Scientist: The target is human ubiquitin carboxyl-terminal hydrolase 19 (USP19): LAFVKNDSYEKGPDSVVVHVYVKEICRDTSRVLFREQDFTLIFQTRDGNFLRLHPGCGPHTTFRWQVKLRNLIEPEQCTFCFTASRIDICLRKRQSQRWGGLE

The starting antibody Fv, numbered sequentially along its heavy (H:) and light (L:) chains, is: VH: QVQLVQSGAEVKKPGSSVKVSCKASGYTFEVYAISWVRQAPGQGLEWMGGIIPIFGTANYAQKFQGRVTITADKSTSTAYMELSSLRSEDTAVYYCARTYEFDDSEYYFDYWGQGTTVTVSS VL: QSVLTQPPSASGTPGQRVTISCSGSSSNIGSNYVNWYQQLPGTAPKLLIYDNNYRPSGVPDRFSGSKSGTSASLAISGLQSEDEADYYCAAWDDSLSGYVFGGGIKLTVL

The two are predicted to dock like this:
């Protein structure tokens, strides 16, 4: 499992946004899977700064990062987007309430 | 709200091929795998293979390697399974199933299609 | 011959607890998560338990799963008539590079 630099914030009553700071994600081999109380980022990257933190790994290594969430989400309403500099994950809360934290 | 809707029943002769479709809705089609599982009359479940549509490559159970082709069309959110050189023992109900696949150790089918009956007889 | 071994049948009476077994090997249950599927007569299978012991939303908490070594169990407490179905254990098998099911067990509620 990977260690990734990340942050998150609540966007209104219904959503949590998670940013994952890994560059140069390989879009053809990378994805996010959602379940009712977790998500898993599966990815490959050429980000040299990231790879230096993971000795023995390279651009063909498949990294996995799973987060067990504080509260329930609606998996089929969650989305993700790969950008040049990071991965954006939008979680749809099942209940419109403040979480006070991601995990 | 996740739905997998399969094509209708087929009657085929030995030696021919069948292609079954599985149209997905209610989720992000390309990021979850679709697997194909069959069940002969009065028998258990048998995994045939699957595909992760974003990758476009399929994996197959060894028993079916060379006879089965699994594909996905991202633009229509539809997966296909084609089984060639049909024999009478291929008579079965064929299911598609959305697959949660993290790696080899975590692999299961959380939503299933209604099944497609394929009968192979002369 | 199924890679995972299940007894062919089991029975119980309403309100009782029934345990359904599944036996595998180090290449499947011993190394990988076990999942369980319920198949009611004439219907598609339905995911009942994933990752050894987790229930999807909508599955009653009277269903529980466990795993020890190369064996797994599904327990059904407070047995009800609608629990009459076929039950399959399943797991990825590293040696076969494929997903394997048990032979299925027919549960009868008397």

Colleague: All structures, and all verdicts on binding, are computed rather than measured.

Scientist: Does H:T28I+H:D103G bind more tightly or more loosely than the start?

Colleague: Probably more loosely, by prediction, so the start remains the incumbent. H:I28 only grazes target C78 and F80, while H:G103 gives up a faint contact with target R64.

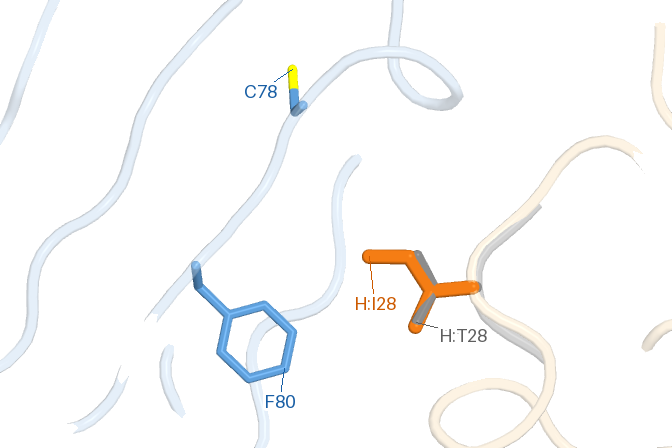
H:T28I near target C78 and F80, with the old side chain gray, the new one orange and the target blue. Throughout, dashed lines are the polar contacts of just the one model drawn; only those that persist from model to model count as bonds in the text.

Scientist: Should H:T28Y+H:V31Q+H:D103G+L:Y54E+L:S57R go into affinity maturation?

Colleague: Yes; predicted binding improves, making this the incumbent. In CDR-H1, H:Y28 reaches target T79 and F80, and H:Q31 adds hydrogen bonds to target R31 and the V32 backbone. L:R57 forms a salt bridge with target E74, despite lying near the like-charged R94. H:G103 and L:E54 make little or no contact. The longer side chains may help, but no edit is isolated.

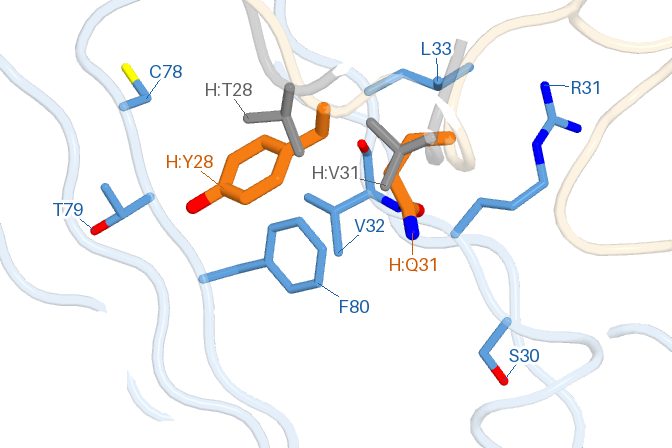
H:V31Q+H:T28Y beside target R31, V32, T79 and F80.

Scientist: Is the effect of H:Q31N+H:F102W on affinity positive, negative or null?

Colleague: Strongly negative in the prediction, with no reliable bound structure. The edits shorten a hydrogen-bonding side chain and enlarge a CDR-H3 ring that lay against target T40, I42, R64 and Q66. Either could spoil the fit.

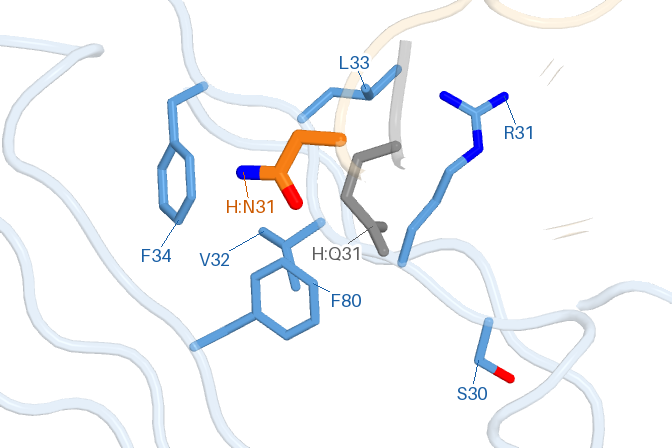
H:Q31N with target R31, V32 and F80.

Scientist: Is H:E30D+H:Q31N+H:I52T tolerated without loss of affinity?

Colleague: Probably not, the prediction suggests. H:N31 trades glutamine's hydrogen bonds for glancing contacts, and H:T52 only brushes target R31, where isoleucine packed. Position H:30 stays out of contact, so the likelier cause is a looser hold around R31.

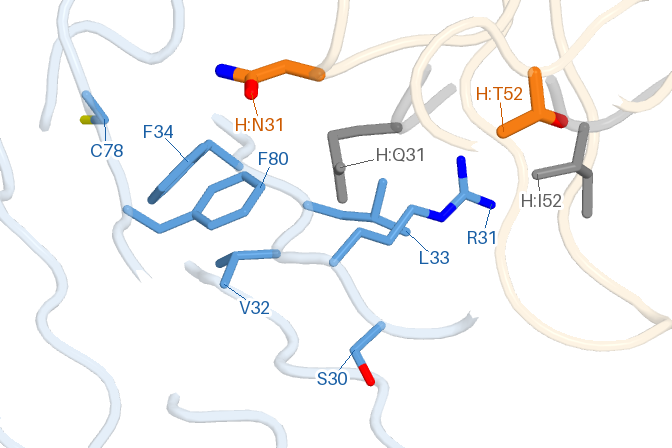
H:Q31N+H:I52T near target R31, V32, F34 and F80.

Scientist: Is H:I54R+H:F102Y a tighter or looser binder than the incumbent?

Colleague: It is predicted to be far looser, and its placement is uncertain. H:I54 rested against target D28 and R31, so arginine there might be repelled by R31. This round cannot separate that from the tyrosine's effect.

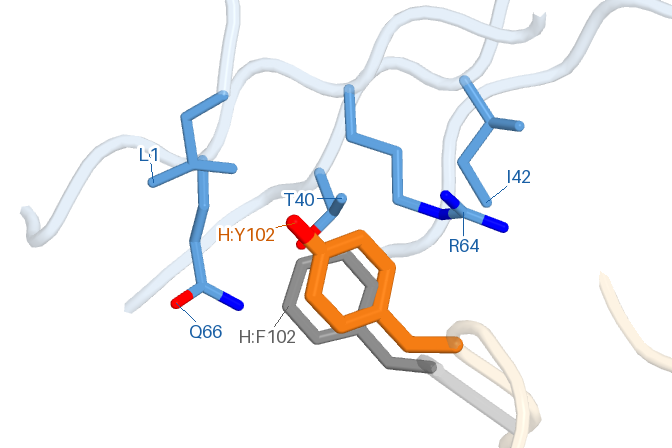
H:F102Y with target T40, I42, R64 and Q66.

Scientist: Should H:F102Y+H:G103D be carried forward?

Colleague: Yes; it improves predicted binding and becomes the incumbent. H:Y102 packs against target T40 and R64 and makes a backbone hydrogen bond to R64, which the restored H:D103 just brushes. Tyrosine can evidently fit, which casts suspicion on H:I54R in the previous round.

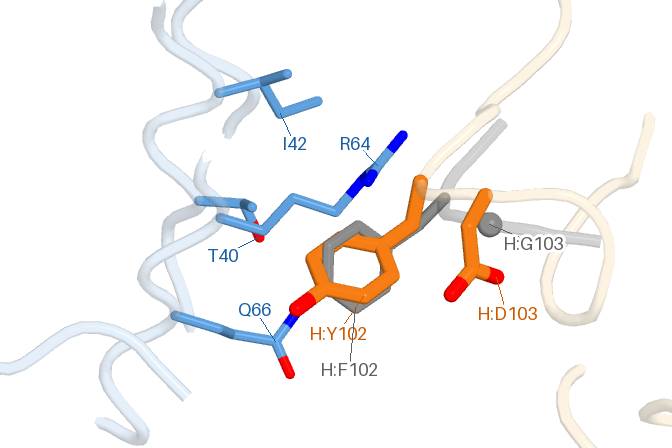
H:F102Y+H:G103D beside target T40, I42, R64 and Q66.

Scientist: What effect does H:Q31N+H:I52D+L:D94S have on affinity?

Colleague: A negative one, as modelled. H:D52 gains a salt bridge to target R31, but isoleucine's packing and the H:Q31 hydrogen bonds disappear. Position L:94 makes no lasting contact either way. The charge pair apparently cannot cover the losses.

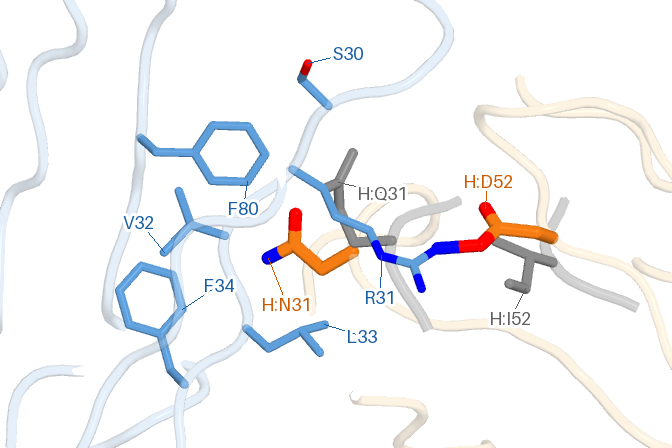
H:Q31N+H:I52D near target R31, V32 and F34.

Scientist: Does affinity survive H:Q31N+H:I54Y+H:F55W?

Colleague: No, predicted affinity falls. The larger CDR-H2 rings touch more: H:Y54 reaches target F80 and F82, and H:W55 reaches target I42 and the S30 backbone. However, the hydrogen bonds from H:Q31 and H:Y102 go, as does packing of H:Y32 on target L33 and L:R57 on target E36. The added bulk may shift the other loops.

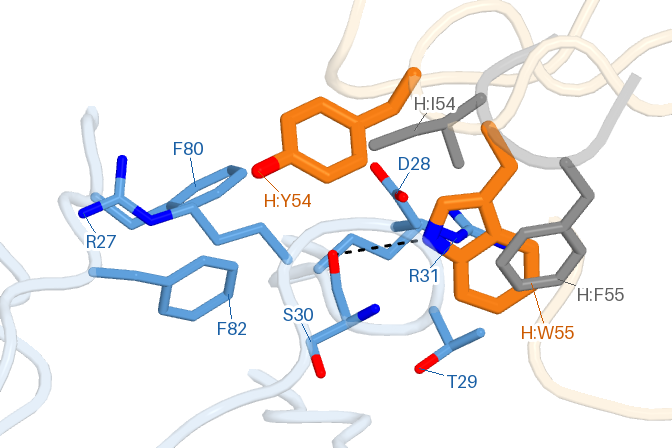
H:F55W+H:I54Y beside target D28 through R31, F80 and F82.

Scientist: Is H:Q31D+H:F55W+L:E54Q tighter or looser?

Colleague: Much looser, by prediction, with no trustworthy complex to explain why. One possibility is that a short, charged aspartate suits the spot by target F80 and the V32 backbone less well than a neutral amide.

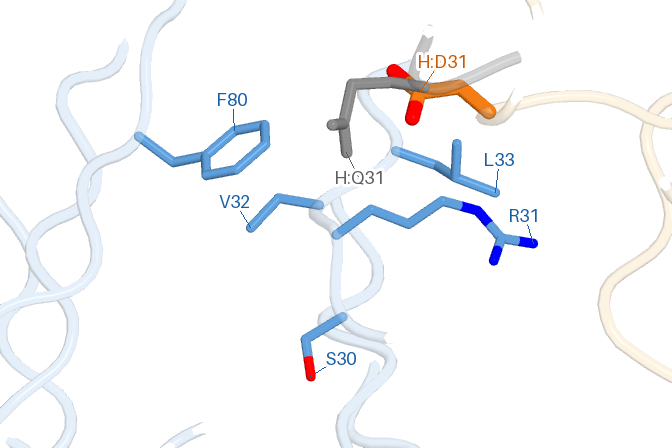
H:Q31D with target R31, V32 and F80.

Scientist: Should we adopt H:E106Y+L:D51Q+L:R57K?

Colleague: No; computed binding drops sharply, and no dependable pose emerges. H:E106 and L:D51 both formed salt bridges with target R35, so neutralizing them is a plausible cause. Lysine at L:57 might also reach target E74 less well.

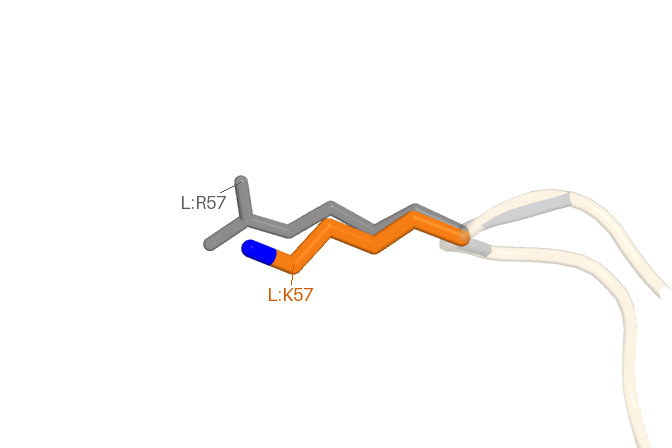
L:R57K, with the old binder overlaid on the new pose and no target residue close enough to draw.

Scientist: Is H:Q31N+H:G50R+H:F55W+H:D104S positive, negative or null for affinity?

Colleague: Positive in the prediction, and it becomes the incumbent. H:W55 spreads over target D28, T29, R31 and I42 and hydrogen-bonds to the S30 backbone. H:N31 settles against target F34, while H:I54 picks up target F80 and H:Y27 target E76. Unlike the round with H:I54Y, this one preserves the H:Y102 hydrogen bond, which may matter. H:R50 and H:S104 have no steady target contact, though they could act indirectly.

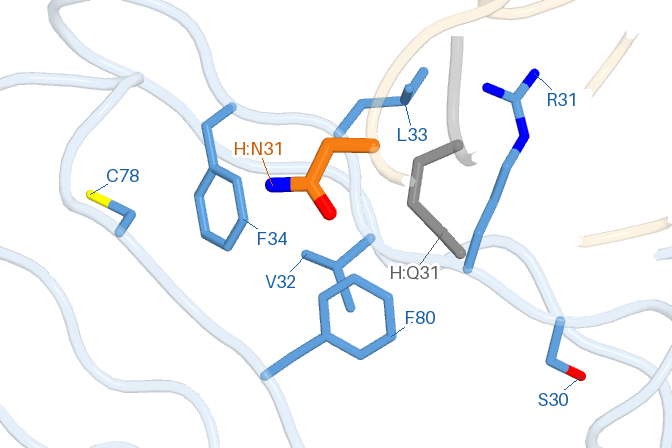
H:Q31N beside target R31, V32, F34 and F80.

Scientist: Is H:R50G+H:E101L tolerated?

Colleague: No, predicted affinity falls steeply. Leucine at H:101 keeps the backbone hydrogen bond to target R31, but H:I52 and H:I54 lose their packing there, while CDR-H1 gains some contacts. That hardly explains so large a drop. Removing an acid near R31, or indirect support from H:R50, may contribute.

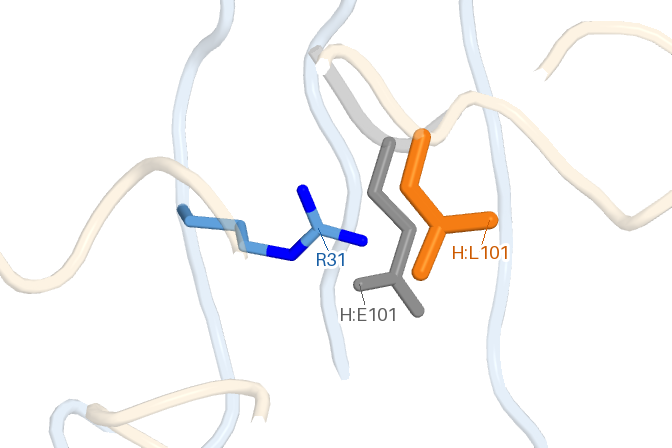
H:E101L beside target R31.

Scientist: Does H:E30Y+H:I54T tighten or loosen binding?

Colleague: It loosens it slightly, as modelled. H:Y30 only skims target R31, and H:T54 replaces packing on target R31 and F80 with faint contacts. New hydrogen bonds from H:N31 may partly offset the lost hydrophobic surface.

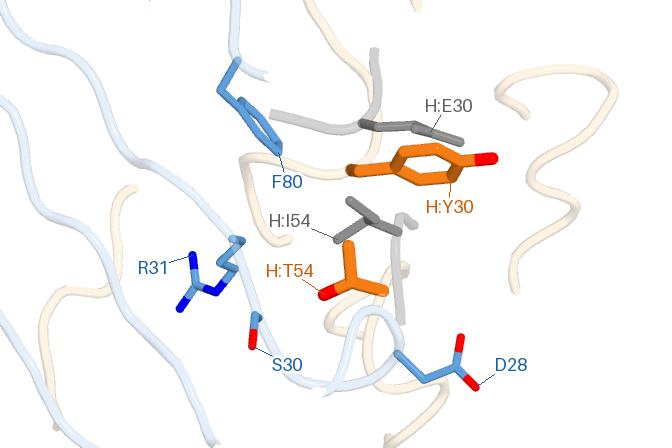
H:I54T+H:E30Y near target D28, S30, R31 and F80.

Scientist: Should H:Y28S+H:E101K go into affinity maturation?

Colleague: No; it is expected to undermine binding severely, and its bound position is unreliable. Serine removes the ring that lay along target Q77, C78 and T79, and lysine puts a positive charge where it could repel target R31. Either may be responsible.

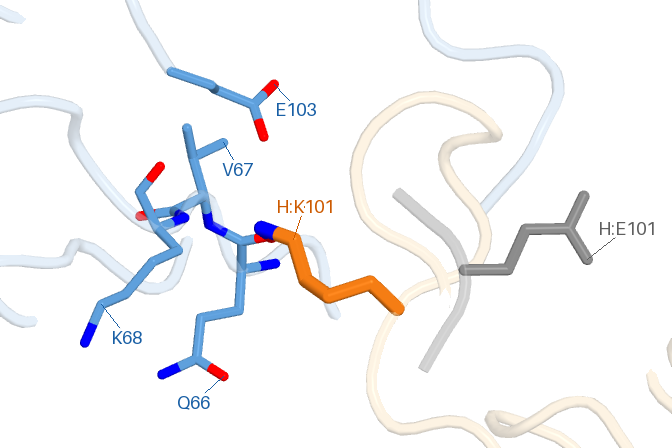
H:E101K, with the old binder overlaid on the new pose, and target Q66, V67, K68 and E103.

Scientist: Which design is best overall?

Colleague: The incumbent, which differs from the start by H:T28Y+H:V31N+H:G50R+H:F55W+H:F102Y+H:D104S+L:Y54E+L:S57R. It has a confidently modelled interface and is predicted to bind far better than the start.

Its sequence is: VH: QVQLVQSGAEVKKPGSSVKVSCKASGYYFENYAISWVRQAPGQGLEWMGRIIPIWGTANYAQKFQGRVTITADKSTSTAYMELSSLRSEDTAVYYCARTYEYDSSEYYFDYWGQGTTVTVSS VL: QSVLTQPPSASGTPGQRVTISCSGSSSNIGSNYVNWYQQLPGTAPKLLIYDNNERPRGVPDRFSGSKSGTSASLAISGLQSEDEADYYCAAWDDSLSGYVFGGGIKLTVL

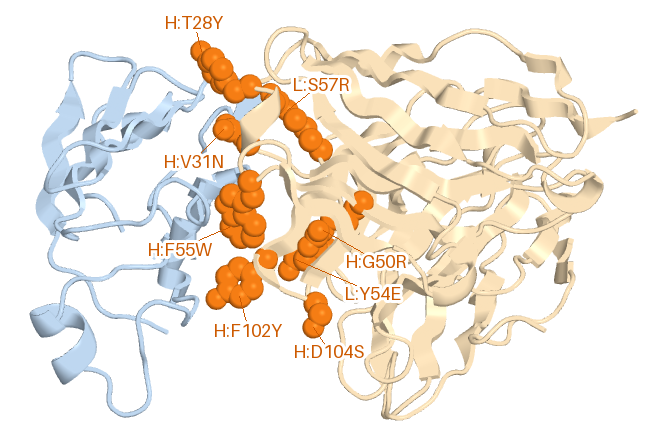
The final complex, with the target pale blue, the binder pale orange and side chains that differ from the start as orange spheres.

Scientist: What does this target want from a binder?

Colleague: The predictions favor matched charges: H:E106 and L:D51 at target R35, H:E101 near target R31, H:R98 at target E76 and L:R57 at target E74. They also favor hydrophobic packing around target R31 from H:I52, H:I54 and H:W55, and aromatic rings at H:28 by target T79, H:100 by target L33 and R35, and H:102 by target T40 and R64. Position H:31 suits a neutral amide, with asparagine succeeding in only one combination.

They disfavor designs that remove those acids, put charged or small polar residues at H:52 or H:54, or carry aspartate at H:31 or tryptophan at H:102. Extra contacts also seem a poor bargain when they cost other loops their hold. Because the edits came in groups, each of these preferences is an inference.